Scientist: The target is a minor tail protein from Caudoviricetes, the tailed phages, or possibly one domain of it, and the design is a 93-residue minibinder.

The target sequence is: MNNPELRAVLTEALGRSYYRIVGSSSDCRVDPGEILADALLSLPGVAVIQLPEVDRGWATRNAWTVDESYVVAETDVGVVLEGDDTVTALRVETATRLAAALLAAAAAVVATGEEHHG

The starting binder is: MRRLERIMLIIKLPDGRRQPAVLPVASSADPARNEVDEAALDALLELGIDPATLEISGRRARGIARYRGEELEVTIKNADPEFLERLRERVRR

Modelled complex:
């Protein structure tokens, strides 16, 4: 999933790193940050995701709303998922691995759908 | 079984923002763990849910509480129906 705001964040950060390495600005007709961001976003097997901000509707700043579901950061437990009145508690490591698998699965579904509409 | 070890509360504050809370509950298959359920019931009772407003549907309940002079809407999710019935009995006093 391509997010123009994510691309801009990457372009700016990678461009800064490039000039820190080379030690000076040069008169480049192509922004090195854009080239590096495009290369990073095109890597196979890698997804780059901009993390969502905490929803302002949550007073405790430890929750995110995803459609009709909730994700809650609970210090004593880890990551708590709620959907359809079902609650699942995950340790942080498990939640991280689950997030990566969800991204891979979403990418696979999109690729399959494009082949069907060919 | 293990999917019933946590319930979630969504507390809607007077300004419209929400506050989540997660409470441990015991699996219904182990009566030796009633102390966990009693602690969760005690915490819910401290909110002061008005029994006339308590609505239970499946694994969800919703009610209005007056806590320290403020009106709070409380939604309970992932609760065993047996637990919710015990809550209803307790809030009537």
């Amino acid at each position: 999933m391509n997010n123009p705001e994510l691309r801009a964040v990457l372009t700016e950060a990678l461009g800064r790193s490039y000039y820190r390495i080379v030690g000076s600005s040069s008169d480049c007709r192509v922004d090195p940050g854009e080239i590096l961001a495009d290369a990073l976003l095109s890597l196979p097997g890698v997804a780059v995701i901009q993390l969502p901000e905490v929803d302002r509707g949550w007073a405790t700043r430890n929750a995110w709303t995803v459609d009709e579901s909730y994700v809650v950061a609970e210090t004593d437990v880890g990551v708590v998922l709620e959907g359809d009145d079902t609650v699942t508690a995950l340790r942080v490591e498990t939640a991280t691995r689950l997030a990566a698998a969800l991204l891979a699965a979403a990418a696979a579904v999109v690729a399959t759908g494009e082949e069907h509409h060919g | 079984m293990r999917r019933l070890e946590r319930i979630m509360l969504i507390i809607k504050l007077p300004d419209g923002r929400r506050q989540p809370a997660v409470l441990p509950v015991a699996s219904s298959a182990d009566p030796a763990r009633n102390e966990v359920d009693e602690a969760a019931l005690d915490a819910l009772l401290e909110l002061g849910i008005d029994p006339a407003t308590l609505e239970i549907s499946g694994r969800r309940a919703r009610g209005i509480a007056r806590y320290r002079g403020e009106e709070l809407e409380v939604t309970i999710k992932n609760a065993d129906p047996e637990f919710l019935e015990r809550l209803r009995e307790r809030v009537r006093r």

What is the site like?

Colleague: The target's strands present Tyr70, Val72, Val80 and Val87 alongside acidic Glu82. One target loop contributes Gly57, Trp58 and Ala59, and another Asp85. Every structure and outcome here comes from computational prediction, with no measurement of binding.

Scientist: Binder Asn78, in a loop, hydrogen-bonds to the backbone of target Asp85 and Val87 and rests against Thr86 and Val87. What does N78Y do?

Colleague: It underperforms the starting design, our baseline, by a wide margin in silico. The binder can no longer be placed reliably, perhaps because an aromatic ring is too bulky so near the target backbone.

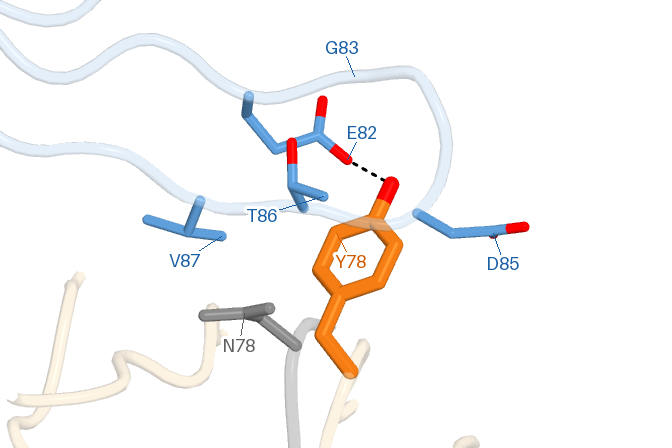
N78Y is shown with the old side chain gray, the new one orange, and target Glu82, Gly83, Asp85, Thr86 and Val87 blue. The close-ups each come from a single predicted structure, whose polar contacts are dashed; the text goes by what most predictions agree on, which may be fewer bonds.

Scientist: In the binder's second strand, Arg17 lies against target Gly57 and Ala59. How about R17T?

Colleague: This mutant falls far below the baseline, and its position on the target is uncertain. A short, branched threonine probably cannot cover that loop as arginine does.

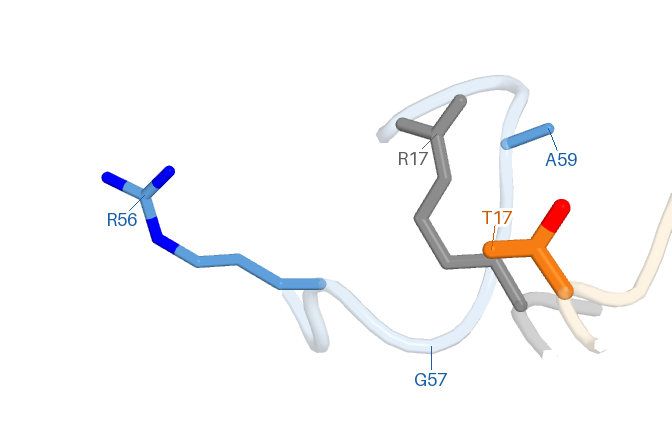
R17T appears beside target Arg56, Gly57 and Ala59.

Scientist: Pro20, on the same binder strand, touches target Trp58 and Val72. What happens with P20A?

Colleague: It comes out about level, so proline stays. Alanine touches target Arg61 instead, and the binder's N-terminus gains backbone hydrogen bonds to target Val87 and Ala89. Meanwhile binder Val22 loses target Val80, and binder Arg60 loses target Asp85. The gains and losses may cancel.

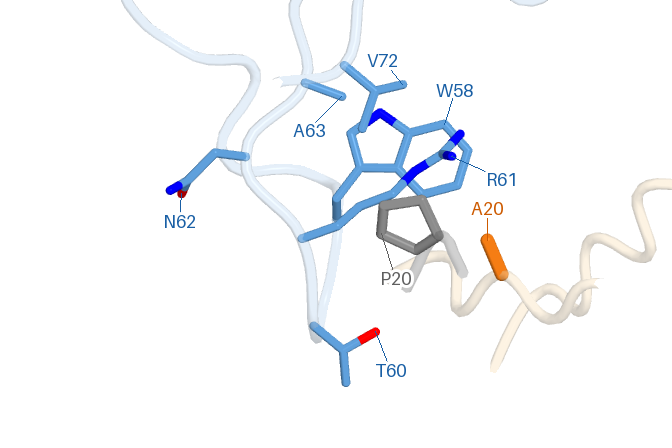
P20A is drawn with target residues including Trp58, Arg61 and Val72.

Scientist: Ile10, in the binder's first strand, nestles against target Trp58 and Tyr70. How does I10H fare?

Colleague: It underperforms in silico, and no dependable arrangement of the complex emerges. Those aromatic rings likely prefer a hydrocarbon partner to polar histidine.

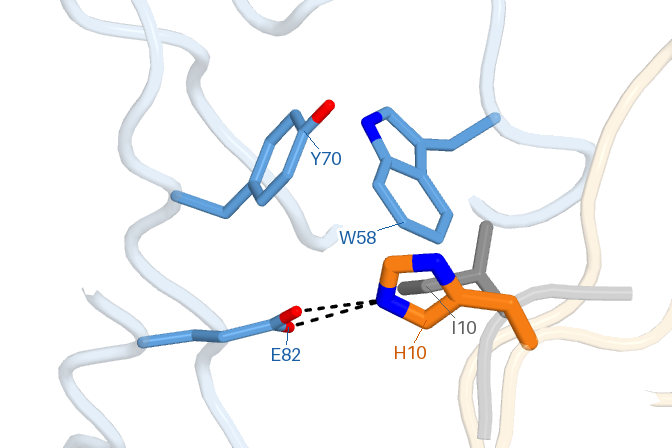
I10H is shown near target Trp58, Tyr70 and Glu82.

Scientist: And I10T, replacing the same isoleucine against those rings?

Colleague: That underperforms heavily, again without a trustworthy placement. Threonine keeps the branching but is smaller and carries a hydroxyl. Together, the two mutants suggest that this position needs nonpolar bulk.

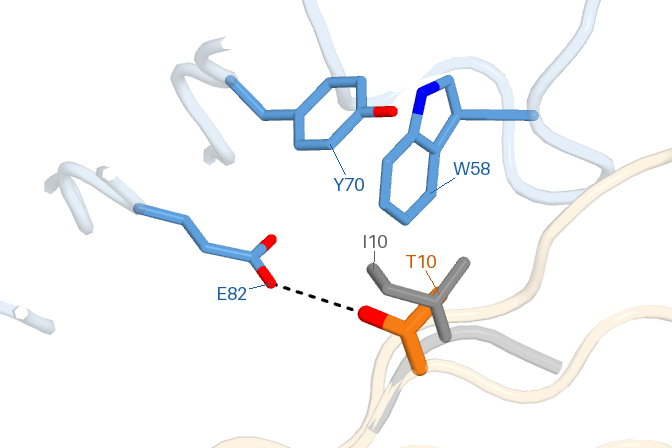
I10T is shown with target Trp58, Tyr70 and Glu82.

Scientist: Binder Arg18, in the second strand, pairs its backbone with target Gly57 and Ala59 and leans on Trp58. What about R18A?

Colleague: The prediction drops sharply, leaving the binder's position unresolved. Alanine could make the same backbone hydrogen bonds, so the side chain seems to matter, perhaps by lying against the tryptophan and steadying the pairing.

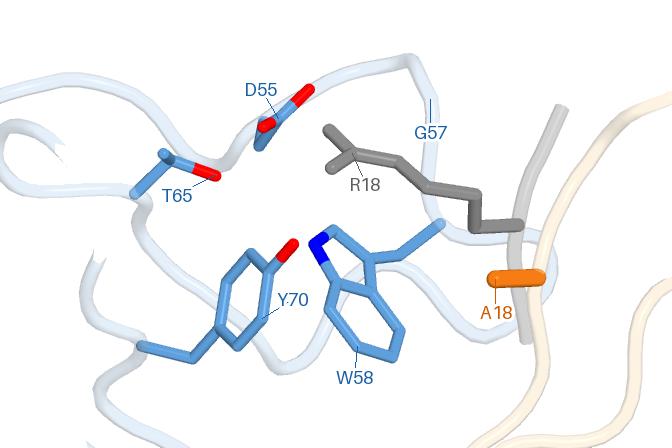
R18A appears among target Asp55, Gly57, Trp58, Thr65 and Tyr70.

Scientist: Back at binder Pro20, next to target Trp58 and Val72, what does P20E give?

Colleague: A mutant that greatly underperforms in silico and has no convincing docked structure. Since alanine is tolerated, losing the proline ring is an unlikely explanation. More plausibly, a negative charge is costly against this nonpolar patch, where it would have to shed water.

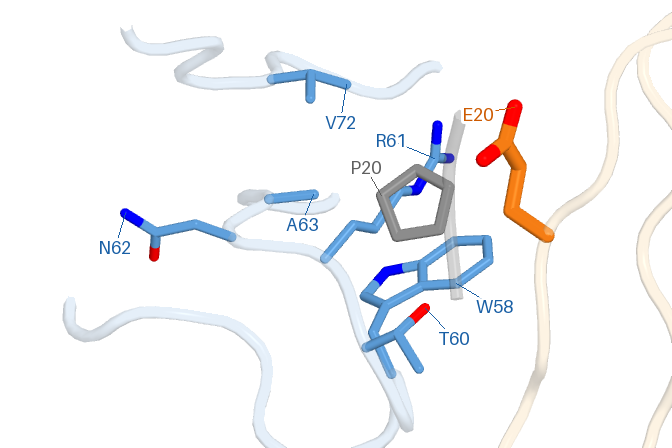
P20E is drawn near target Trp58, Thr60, Arg61 and Val72.

Scientist: Val91, in the binder's second helix, has no consistent contact with the target. And V91L?

Colleague: It makes no appreciable difference and is not kept. Leucine has no lasting target contact either, which fits a conservative change away from the interface.

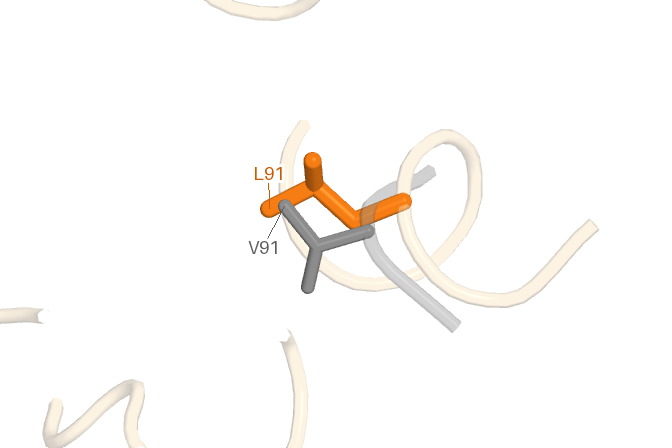
V91L is shown with no target residue close enough to draw.

Scientist: Binder Arg60 sits in a loop, touching target Asp85 and forming a salt bridge with it. How does R60P do?

Colleague: It outperforms the start in silico and becomes the baseline. Proline only grazes Asp85, but binder Arg59 takes over the salt bridge. Binder Asn78 still hydrogen-bonds to Asp85 through its own backbone, though no longer backbone to backbone. Proline may restrict the loop to a shape that favors this arrangement.

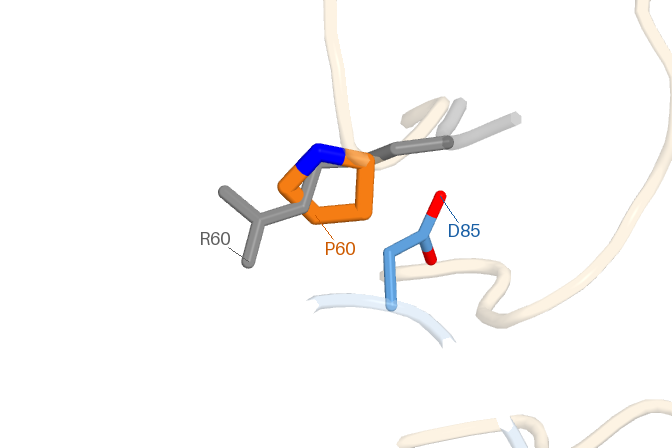
R60P is shown beside target Asp85.

Scientist: In this baseline, binder Arg17 covers target Gly57, Trp58 and Ala59. What comes of R17S?

Colleague: The mutant underperforms. Serine keeps only Ala59, presumably lacking the reach for the others. Elsewhere, binder Arg6 and Pro20 pick up target Ala89 and Thr60 respectively, while binder Met8 loses target Val80.

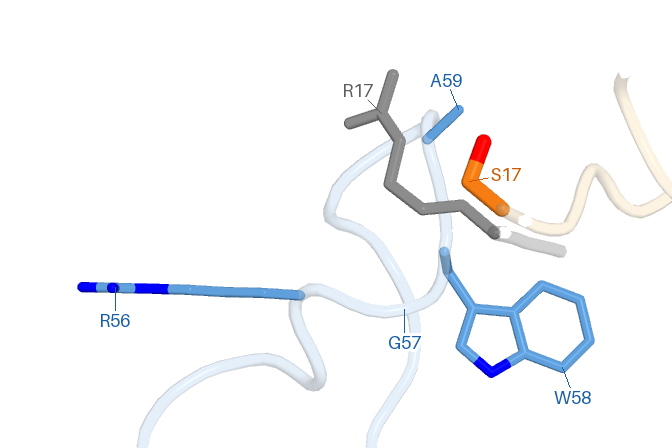
R17S appears with target Arg56, Gly57, Trp58 and Ala59.

Scientist: Val22, in the binder's second strand, meets target Val80. What about V22A?

Colleague: In silico it trails the baseline badly, and the complex is too uncertain to read contacts from. Removing two methyl groups probably leaves a gap in the hydrophobic packing.

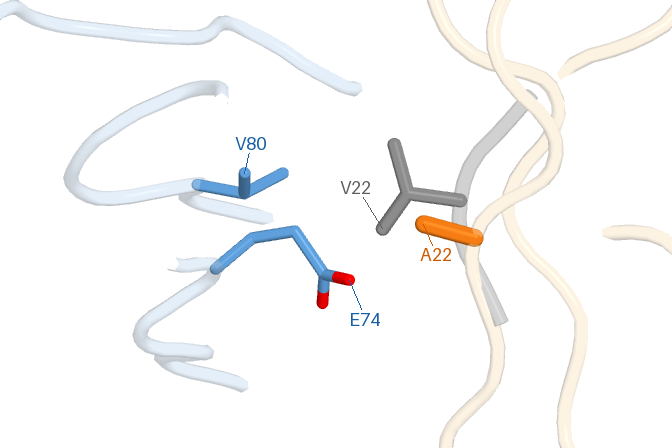
V22A is laid onto the earlier design's pose, near target Glu74 and Val80.

Scientist: Met8, in the binder's first strand, reaches target Tyr70, Val72, Val80, Glu82 and Val87. How does M8K turn out?

Colleague: It underperforms severely, with no reliable placement. Lysine could in principle pair with Glu82, but most of its neighbors would be nonpolar, and burying a charge there likely costs more than the pairing returns.

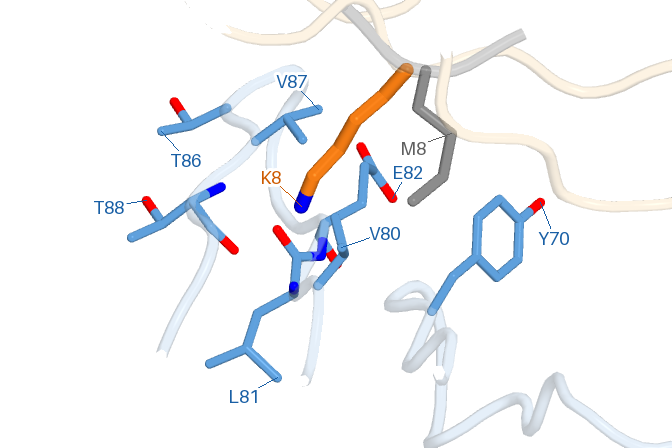
M8K is laid onto the earlier design's pose, with target residues including Tyr70, Val80, Glu82 and Val87.

Scientist: Binder Asn78 now has its backbone hydrogen bond to target Asp85 and contacts with Thr86 and Val87. And N78M?

Colleague: That is a large step down in silico. Methionine merely brushes Asp85, and the hydrogen bond and the other two contacts disappear. Binder Met8 also loses target Val80, although binder Arg6 and Pro20 gain contacts. As with tyrosine, a larger side chain may keep the loop from settling close.

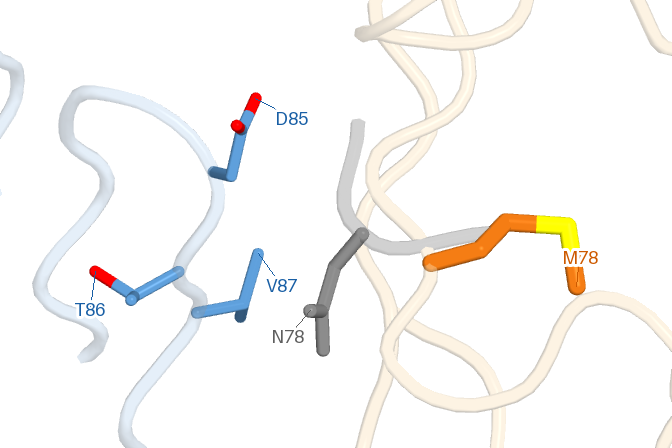
N78M is drawn beside target Asp85, Thr86 and Val87.

Scientist: Arg6, in the binder's first strand, lightly touches target Val77, Val87 and Ala89. What does R6Y do?

Colleague: It outperforms the baseline in silico, so R6Y+R60P is carried forward. Tyrosine settles against Val77 and Ala89. Its broad ring probably suits these small nonpolar side chains better than a flexible, charged arginine does.

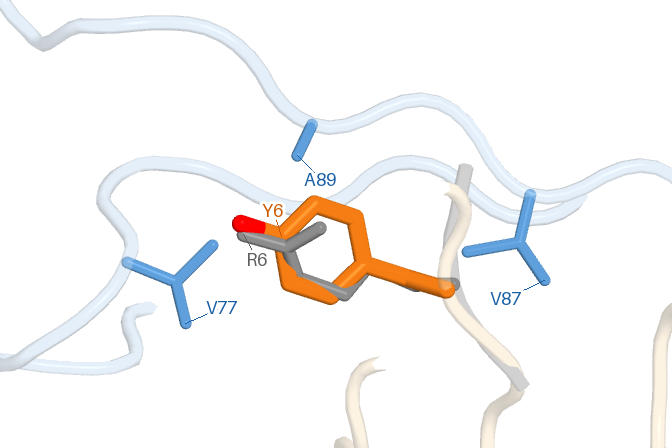
R6Y appears with target Val77, Val87 and Ala89.

Scientist: Binder Pro60 makes just a glancing contact with target Asp85. What if P60R restores the arginine?

Colleague: The result is roughly a tie, and proline remains. Arg60 regains its salt bridge to Asp85 and binder Lys77 adds another, while binder Arg59 and Asn78 lose their salt bridge and hydrogen bond to it, respectively. The aspartate apparently accepts alternative partners, and proline's earlier advantage is not evident with binder Tyr6 present.

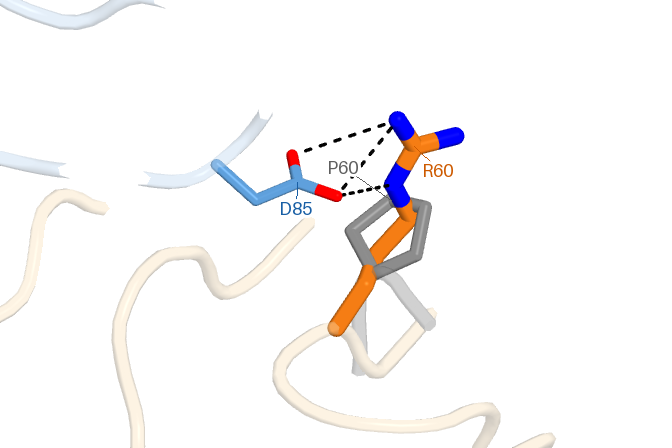
P60R is drawn next to target Asp85.

Scientist: Arg62, in the binder's third strand, makes no persistent target contact. How about R62E?

Colleague: Performance is essentially unchanged, so the baseline stands. Glutamate does not engage the target either, and the charge reversal is probably too distant to matter.

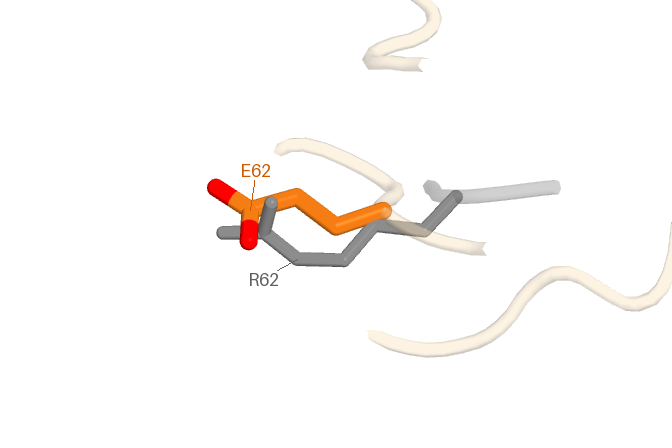
R62E is shown without target residues, as none lies near enough.

Scientist: Returning to binder Arg17, against target Gly57, Trp58 and Ala59, how does R17W fare?

Colleague: It underperforms in silico. Tryptophan retains only Ala59. Binder Arg18 gains a salt bridge to target Asp55 but loses a hydrogen bond to target Thr65, and binder Met8 loses target Tyr70. With threonine and serine also falling short, the loop seems to favor a long, flexible side chain over size alone.

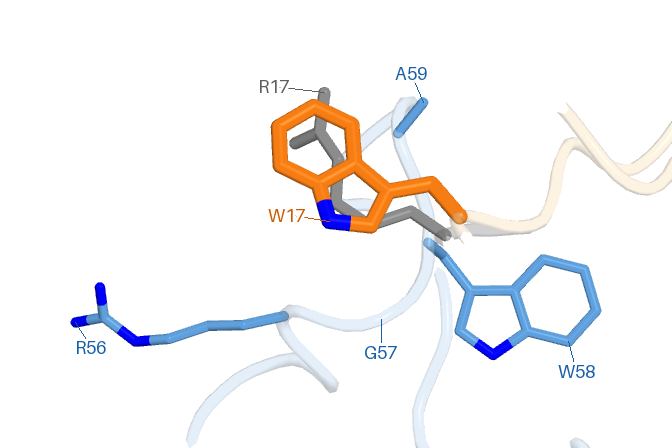
R17W is shown near target Arg56, Gly57, Trp58 and Ala59.

Scientist: In the present baseline, binder Asn78 touches target Val87 and hydrogen-bonds through its backbone to target Asp85. What happens with N78G?

Colleague: This mutant outperforms the baseline in silico and replaces it. Glycine keeps the hydrogen bond and gives up Val87, so the contacts alone do not explain the gain. Given the tyrosine and methionine results, glycine may relieve crowding or allow a more comfortable backbone turn.

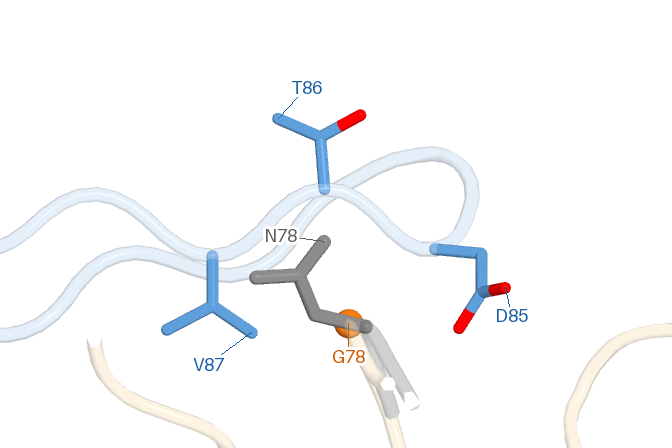
N78G appears beside target Asp85, Thr86 and Val87.

Scientist: Which design is best overall?

Colleague: R6Y+R60P+N78G, which far outperforms the start in silico and has a confidently predicted interface.

Its sequence is: MRRLEYIMLIIKLPDGRRQPAVLPVASSADPARNEVDEAALDALLELGIDPATLEISGRPARGIARYRGEELEVTIKGADPEFLERLRERVRR

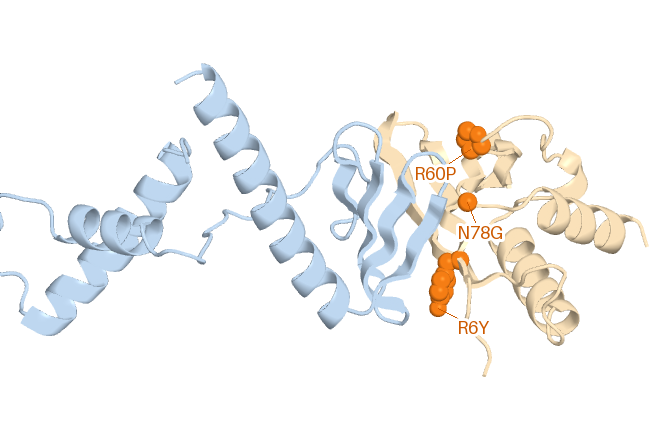
The whole final complex shows the target pale blue and the binder pale orange, with orange spheres marking the side chains changed by R6Y+R60P+N78G.

Scientist: So what does this target want from a binder?

Colleague: The predictions favor nonpolar packing across its sheet and Trp58. On the binder, that means tyrosine at 6 for target Val77 and Ala89, methionine at 8 for Tyr70, Val72 and Val80, isoleucine at 10 for Trp58 and Tyr70, and valine at 22 for Val80. Binder position 20 accepts proline or alanine.

They also favor binder Arg17 and Arg18 along the target's Gly57 to Ala59 loop, with Arg18 supplying the backbone pairing. The target's acids take positive partners, binder Lys77 for Glu82 and binder Arg59 for Asp85, while glycine at binder position 78 keeps a backbone hydrogen bond to Asp85.

The predictions disfavor lysine at binder position 8, glutamate at 20, polar residues at 10, trimming 18 or 22 to alanine, short or bulky aromatic replacements at 17, and large side chains at 78.